The starting design was a 120-residue nanobody set against an ArnR1-like winged helix-turn-helix domain-containing protein from Nitrososphaeria, possibly just one domain of it. All structures and binding effects described here were predicted, and none were measured.

Target sequence: MNREPINEDINPIYLNVAITESILLACIKGSSFSEIEFHIPRIIPTSKAVLRKYMHHLINNSFISYNRIRKVYLIEANGWDLLYSIYSQRESLVSDYADLIIKVESNNYDLEYQDKRTGST

Starting nanobody: EVQLVESGGGLVQAGGSLRLSCAASGFTYRILAMTWYRQAPGKEREWVAAIVTDERTFYADSVKGRFTISRDNSKNTVYLQMNSLKPEDTAVYYCNVYFETESGYFESYWGQGTQVTVSS

This is the structural model for those sequences.
């Protein structure tokens, strides 16, 4: 069900960069959900429910796909593009006060900085 | 002692072709993917293509149909065949390797780059 239109695609979705990057990297060789659920919380605090939402959004936006024969999630071309964008922005980051977040809207994405000190969104 | 050595860059006229190579040596970890990036003067580095160890290939939209990535499994060498070159393809091309450490973390290594210049 990776291509169905849904009402939730109308509103922007915000994804944590560290969670997203970790999932994309694990999907290079292929990872099952069980493997993702085991490994990702060791890198950044997260829950099974949050990870399920991330997998749903990453599939719906074609960053990853599910291979039924191998029973793993695999990175796709859009996922490689996103991985590069994260890496590129991290290379240019010099401030300890900025967090990077992924805004996904209408099948497009942008990387945005979020200042945690002010509580802004 | 990990090394990535790019080669095959040069000067070529628009419409021409070049073949880049990246030879990886000294890796004791599992290589997951070999990739190409490029950086034009004054611009951010951008992803160009990737090949995963299961031989799936991926391309940036700007190069689809013109570039082909391939690998020689016996030598840990990746190639980028670049056809129908345009002046906008002018950049330093970097090889990058993604690998999995024994601890289960993912890391990458970068080559030093090879210059590609496409004149009109």
């Amino acid at each position: 069900m990776n291509r169905e239109p849904i009402n939730e695609d109308i509103n922007p979705i915000y994804l944590n960069v560290a969670i997203t990057e970790s999932i994309l990297l694990a999907c290079i060789k292929g990872s099952s959900f069980s493997e993702i659920e085991f490994h990702i919380p060791r890198i950044i605090p997260t829950s099974k429910a949050v990870l399920r939402k991330y997998m749903h959004h990453l599939i719906n936006n074609s960053f990853i796909s599910y291979n039924r024969i191998r029973k793993v999630y695999l990175i796709e071309a859009n996922g490689w593009d996103l991985l590069y964008s994260i890496y590129s922005q991290r290379e240019s980051l010099v401030s300890d006060y900025a967090d990077l977040i992924i805004k996904v809207e209408s099948n497009n994405y942008d990387l945005e900085y979020q200042d945690k000190r002010t509580g802004s969104t | 002692e990990v090394q990535l050595v790019e080669s095959g860059g040069g000067l070529v006229q628009a419409g021409g072709s070049l073949r880049l190579s990246c030879a990886a040596s000294g890796f004791t970890y599992r290589i997951l993917a070999m990739t190409w990036y490029r950086q034009a003067p004054g611009k951010e580095r951008e992803w160009v293509a990737a090949i995963v160890t299961d031989e799936r290939t991926f391309y940036a939209d700007s190069v689809k149909g013109r570039f082909t990535i391939s690998r020689d499994n016996s030598k840990n060498t990746v190639y980028l065949q670049m056809n129908s070159l345009k002046p906008e393809d002018t950049a330093v091309y970097y090889c990058n390797v993604y690998f999995e450490t024994e601890s289960g973390y993912f890391e990458s290594y970068w080559g030093q780059g090879t210059q590609v210049t496409v004149s009109s």

Residues are numbered sequentially along each chain, not by an antibody scheme. The nanobody's A33, T35, W47, A50, F58 and Y98 gathered around the target's helical W80, while framework residues Y37 and W110 lay against target Y84 and Y87. From CDR3, F106 rested on target L25 and A26. Two salt bridges joined the nanobody's D54 and E100 to the target's loop residues R70 and K29, respectively. Each trial made two swaps in the nanobody and was compared with the incumbent, the best design so far.

The first trial, R56Y with E100D, ranked far lower. In CDR2, R56 had hydrogen-bonded to the backbone of target I28 and I75, and tyrosine cannot offer arginine's several donors. In CDR3, the shorter aspartate may have fallen short of target K29. The variant had no reliable pose, so neither explanation could be checked.

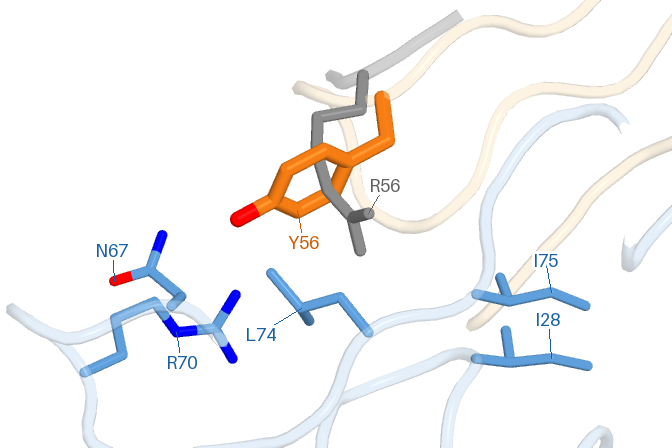
R56Y overlaid on the earlier pose near target I28, R70, L74 and I75, with the old side chain gray, the new one orange and target residues blue. Each close-up shows one of several predicted models, with close polar atoms joined by dashes; the discussion ignores those that don't recur across predictions.

The second trial combined V52T and F58N in CDR2, and predicted binding improved. F58 had packed against target E76, A77 and W80. Asparagine kept all three contacts and added hydrogen bonds to E76 and W80, suggesting that a small amide suited this partly polar spot. Position 52 only grazed the target before and after, and the nanobody's R45 lost a backbone hydrogen bond to target Y84. The swaps were not tested separately, and both passed into the new incumbent.

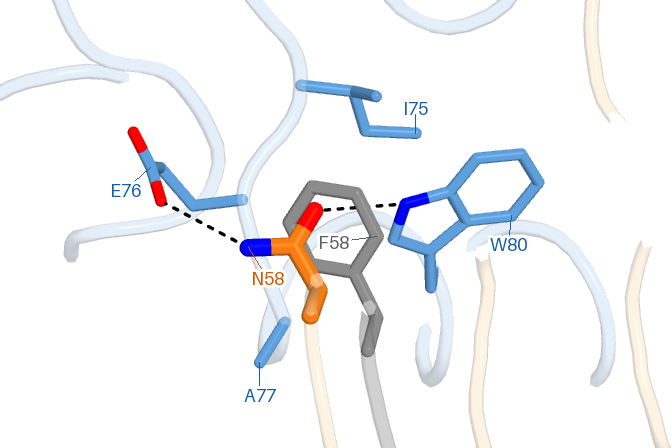
F58N beside target I75, E76, A77 and W80.

With A33V and Y98W, the third trial ranked much lower. A33 in CDR1 had touched target W80, and Y98 in CDR3 had lain against target I28, W80 and L83. Both swaps added bulk around the same tryptophan and may have crowded it, although no dependable pose emerged to show this.

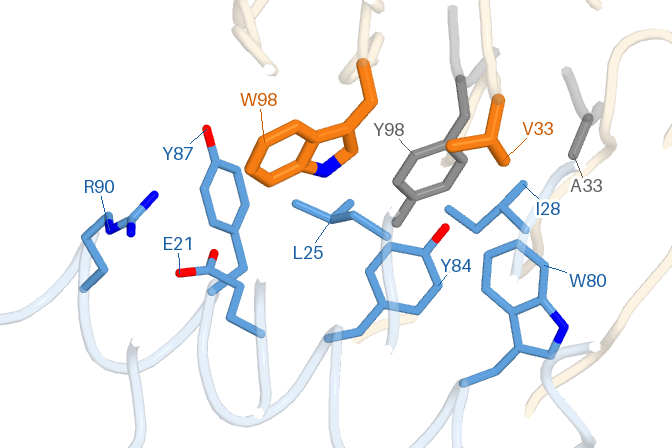
Y98W and A33V with target L25, I28, W80, Y84 and Y87.

Y98D and F106W, in the fourth trial, sharply reduced predicted binding. Aspartate put a charge where tyrosine had met hydrophobic side chains, which is usually costly, and tryptophan enlarged the ring that had rested on target L25 and A26. The placement was again uncertain, and either swap could have been responsible.

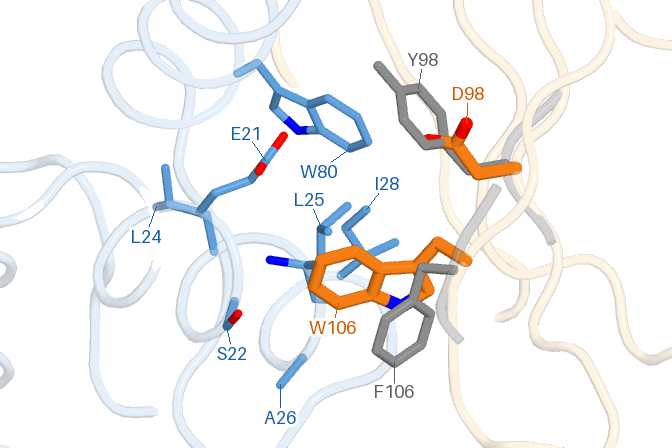
F106W and Y98D superimposed on the earlier pose, near target L25, A26, I28 and W80.

The fifth trial paired Y59W with F106L and ranked lower. Position 59 in CDR2 merely brushed target A77 with either ring. Leucine at 106 kept the contact with target L25 but lost A26, so reduced coverage of that helix was one possible cause.

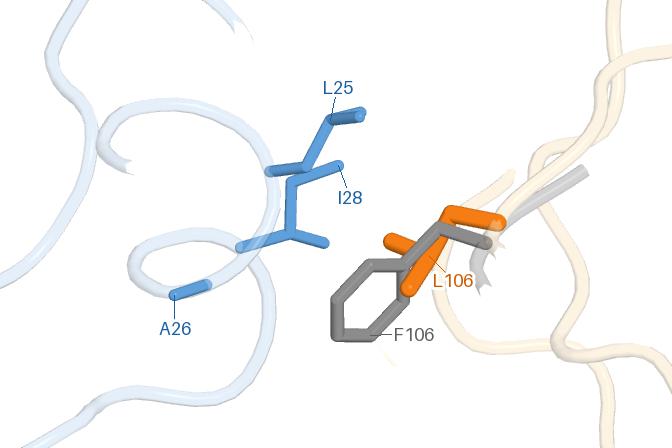
F106L next to target L25, A26 and I28.

In the sixth trial, A50M and Y98F greatly reduced predicted binding. A50 in CDR2 had sat directly against target W80, where a long methionine might not fit. Phenylalanine at 98 removed only a hydroxyl, but without a trustworthy pose even that modest change could not be cleared.

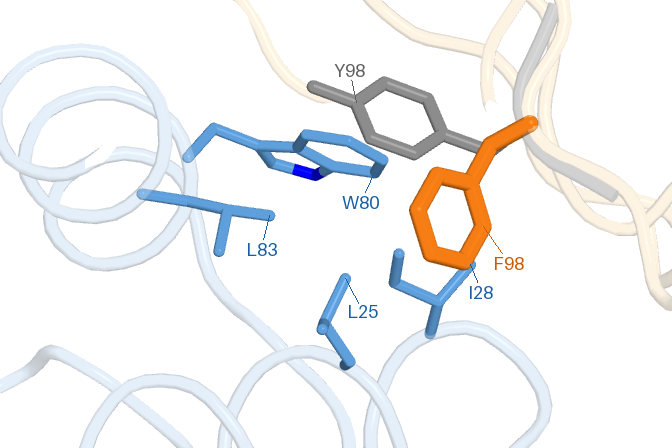
Y98F laid over the earlier pose, among target L25, I28, W80 and L83.

The seventh trial, D54N with F106L, ranked below the incumbent. Neutralizing D54 in CDR2 turned its salt bridge with target R70 into a glancing contact, and L106 again touched L25 without A26. Both designs carrying F106L had now fallen behind, though each had a second swap.

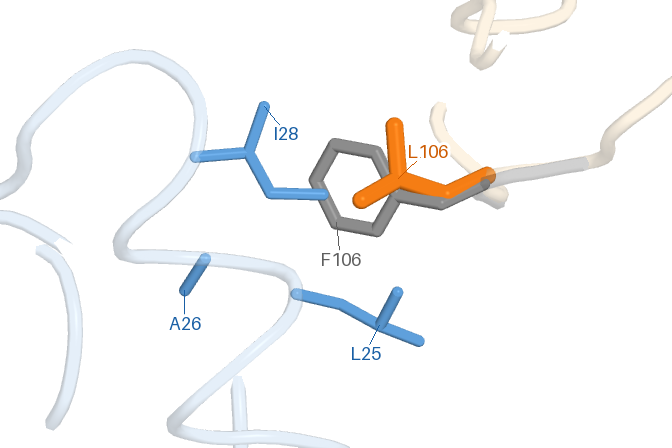
F106L shown with target L25, A26 and I28.

N58Y and F106A made up the eighth trial, and predicted binding was reduced. Y58 packed broadly and hydrogen-bonded to the backbone of target I75, but gave up the asparagine's bonds to E76 and W80. A106 kept only target L25, while the nanobody's Y105 gained contact with target H39. The new contacts apparently did not repay the losses.

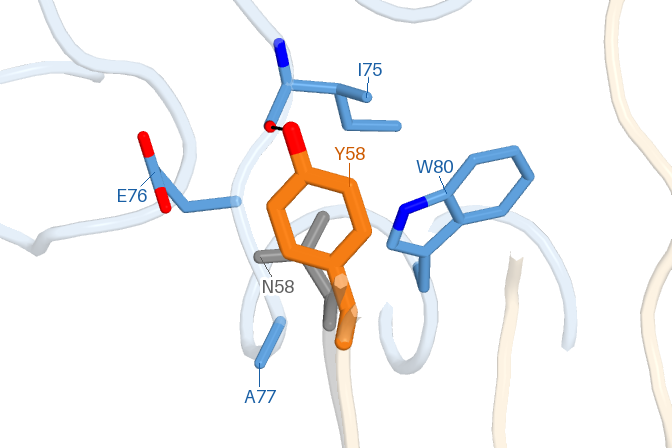
N58Y alongside target I75, E76, A77 and W80.

The ninth trial introduced D54Y and F106Y and ranked far lower. Tyrosine at 54 removed the charge that had paired with target R70 and added bulk, whereas the swap at 106 added just a hydroxyl to the ring on L25 and A26. The variant could not be placed with confidence.

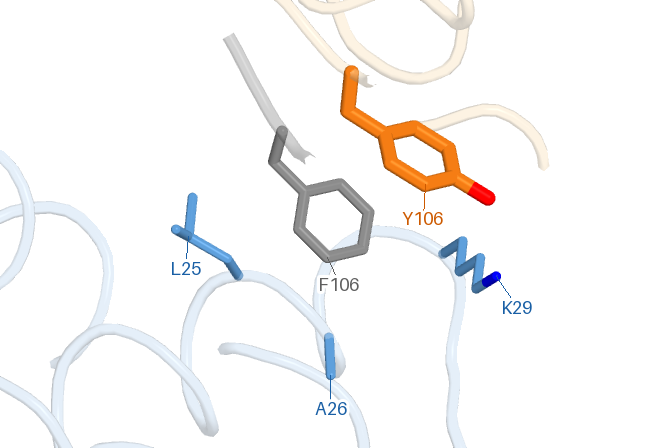
F106Y overlaid on the earlier pose, beside target L25, A26 and K29.

The tenth trial, Y98I with F106Y, ranked higher. Isoleucine kept target I28 and W80 and exchanged L83 for Y84. The nanobody's T35 gained packing and a hydrogen bond with Y84, and its R45 left Y84 for a salt bridge with target E91. A compact hydrophobic residue at 98 may have let this face settle differently, though the pair shared the credit. Y106 touched only L25, so losing A26 was not in itself decisive. Its acceptance here also cast suspicion on D54Y in the previous trial. Both swaps joined the incumbent.

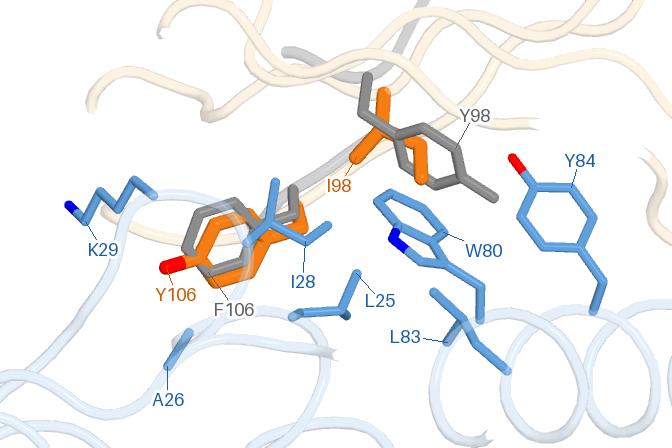
Y98I and F106Y with target L25, A26, I28, W80, L83 and Y84.

Predicted binding fell steeply in the eleventh trial, with Y105K and Y106G in CDR3. K105 made closer contact with target I43, but glycine left almost nothing against L25 and may have loosened the loop. The nanobody's T35 lost its hold on target Y84, and its R45 shifted from E91 back to Y84.

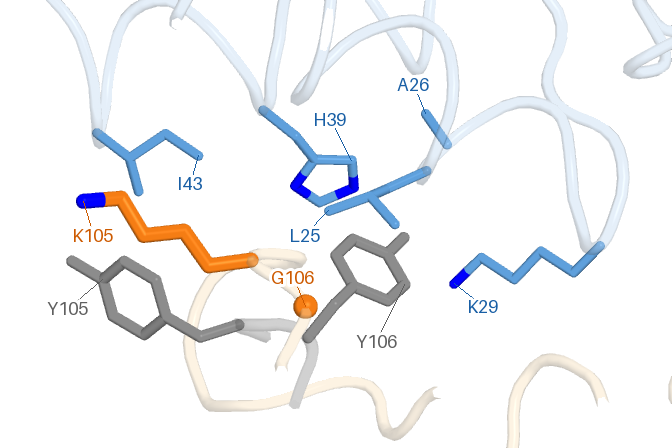
Y106G and Y105K near target L25, A26, H39 and I43.

The twelfth trial, A50P with T52E, ranked much lower. Proline still touched target W80, and glutamate now pressed on I28, a poor partner for a charge. The nanobody's T35 lost its packing on W80, and N58 lost both its hydrogen bond to W80 and its contact with A77. This disturbance plausibly outweighed new hydrogen bonds to target H39 and E91.

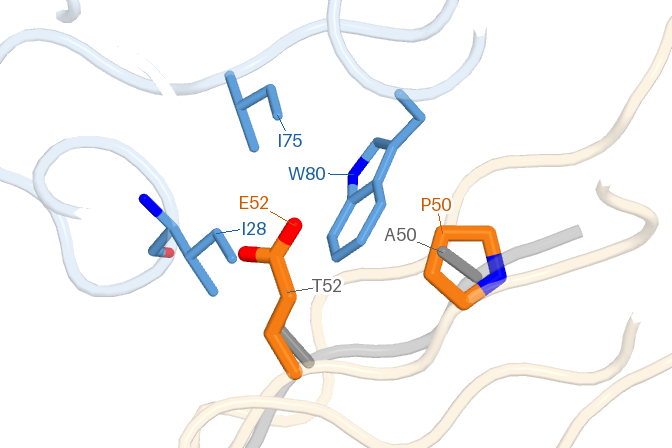
T52E and A50P beside target I28, I75 and W80.

R56D and Y59F reduced predicted binding in the thirteenth trial. D56 formed a salt bridge with target R70, but surrendered arginine's packing on L74 and its hydrogen bond to the I75 backbone. Position 59 stayed marginal. The links from T35 to target Y84 and from R45 to target E91 also vanished, so an attractive new charge pair was not enough.

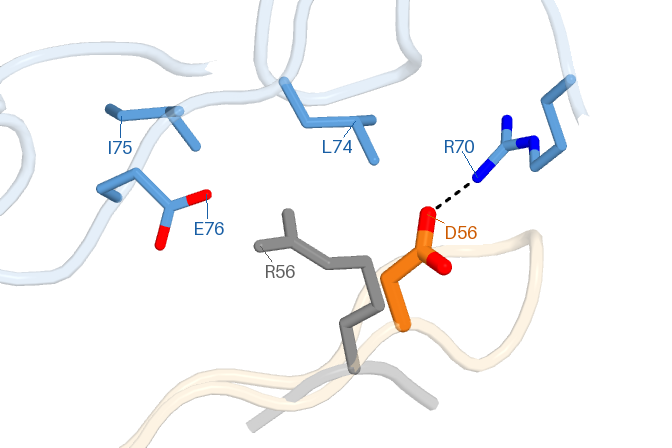
R56D among target R70, L74, I75 and E76.

The fourteenth trial, Y106L with S108D in CDR3, ranked far below the incumbent. Leucine still packed on target L25, and aspartate came against Y87. However, target Y84 lost its hydrogen bond from T35 and its packing with the nanobody's N96 and W110. The local contacts alone did not explain so large a drop.

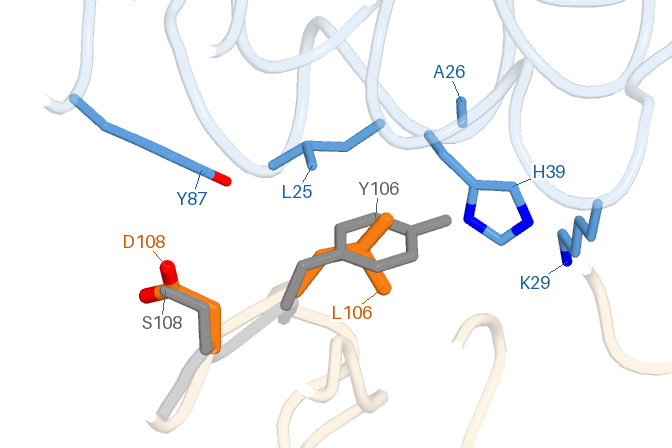
Y106L and S108D with target L25, A26 and Y87.

In the fifteenth trial, A50M and G104R heavily reduced predicted binding. G104 had made no steady target contact, though arginine could have altered the shape of CDR3. As in the earlier trial with A50M, no reliable pose emerged, which strengthened the suspicion that methionine crowded target W80.

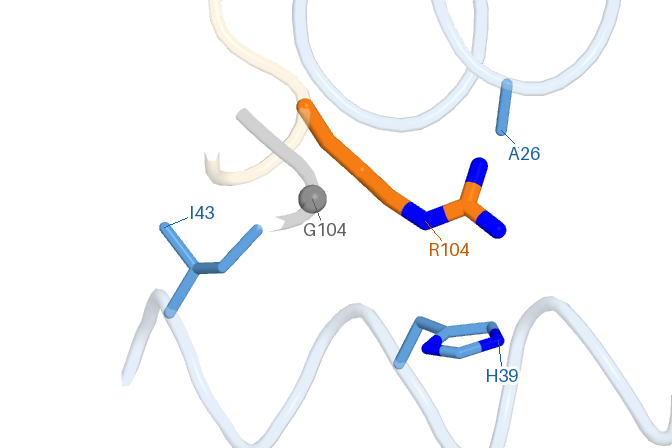
G104R in the vicinity of target A26, H39 and I43.

The best design overall came from the tenth trial and carried V52T, F58N, Y98I and F106Y. It ranked far higher than the start, with a confidently predicted interface.

Final nanobody: EVQLVESGGGLVQAGGSLRLSCAASGFTYRILAMTWYRQAPGKEREWVAAITTDERTNYADSVKGRFTISRDNSKNTVYLQMNSLKPEDTAVYYCNVIFETESGYYESYWGQGTQVTVSS

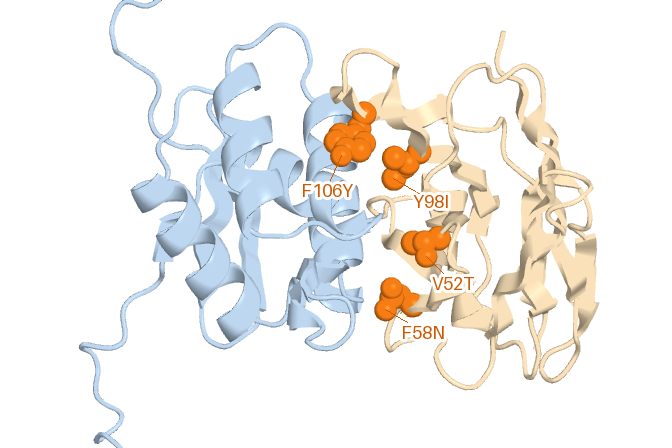
The final complex, with the target pale blue, the nanobody pale orange and the side chains changed from the start as orange spheres.

Because every swap came in a pair, the lessons for single positions remain inferences. The predictions favored a binder built around target W80 and Y84, with small alanines at 33 and 50, framework W47 spanning both rings, a compact hydrophobic residue at 98 and an asparagine at 58 that hydrogen-bonded to W80. Y84 was served by hydrogen bonds from the binder's T35 and N96 and by packing from Y37 and W110. Around this core, the preferred design had phenylalanine's close relative tyrosine at 106 against target L25, arginine at 56 reaching the target's I75 backbone, and D54, E100 and R45 paired with target R70, K29 and E91. They disfavored extra bulk beside W80, acidic residues at 52 or 98 near target I28, loss of the charge at 54, and replacement of the ring at 106 with a smaller, non-aromatic residue.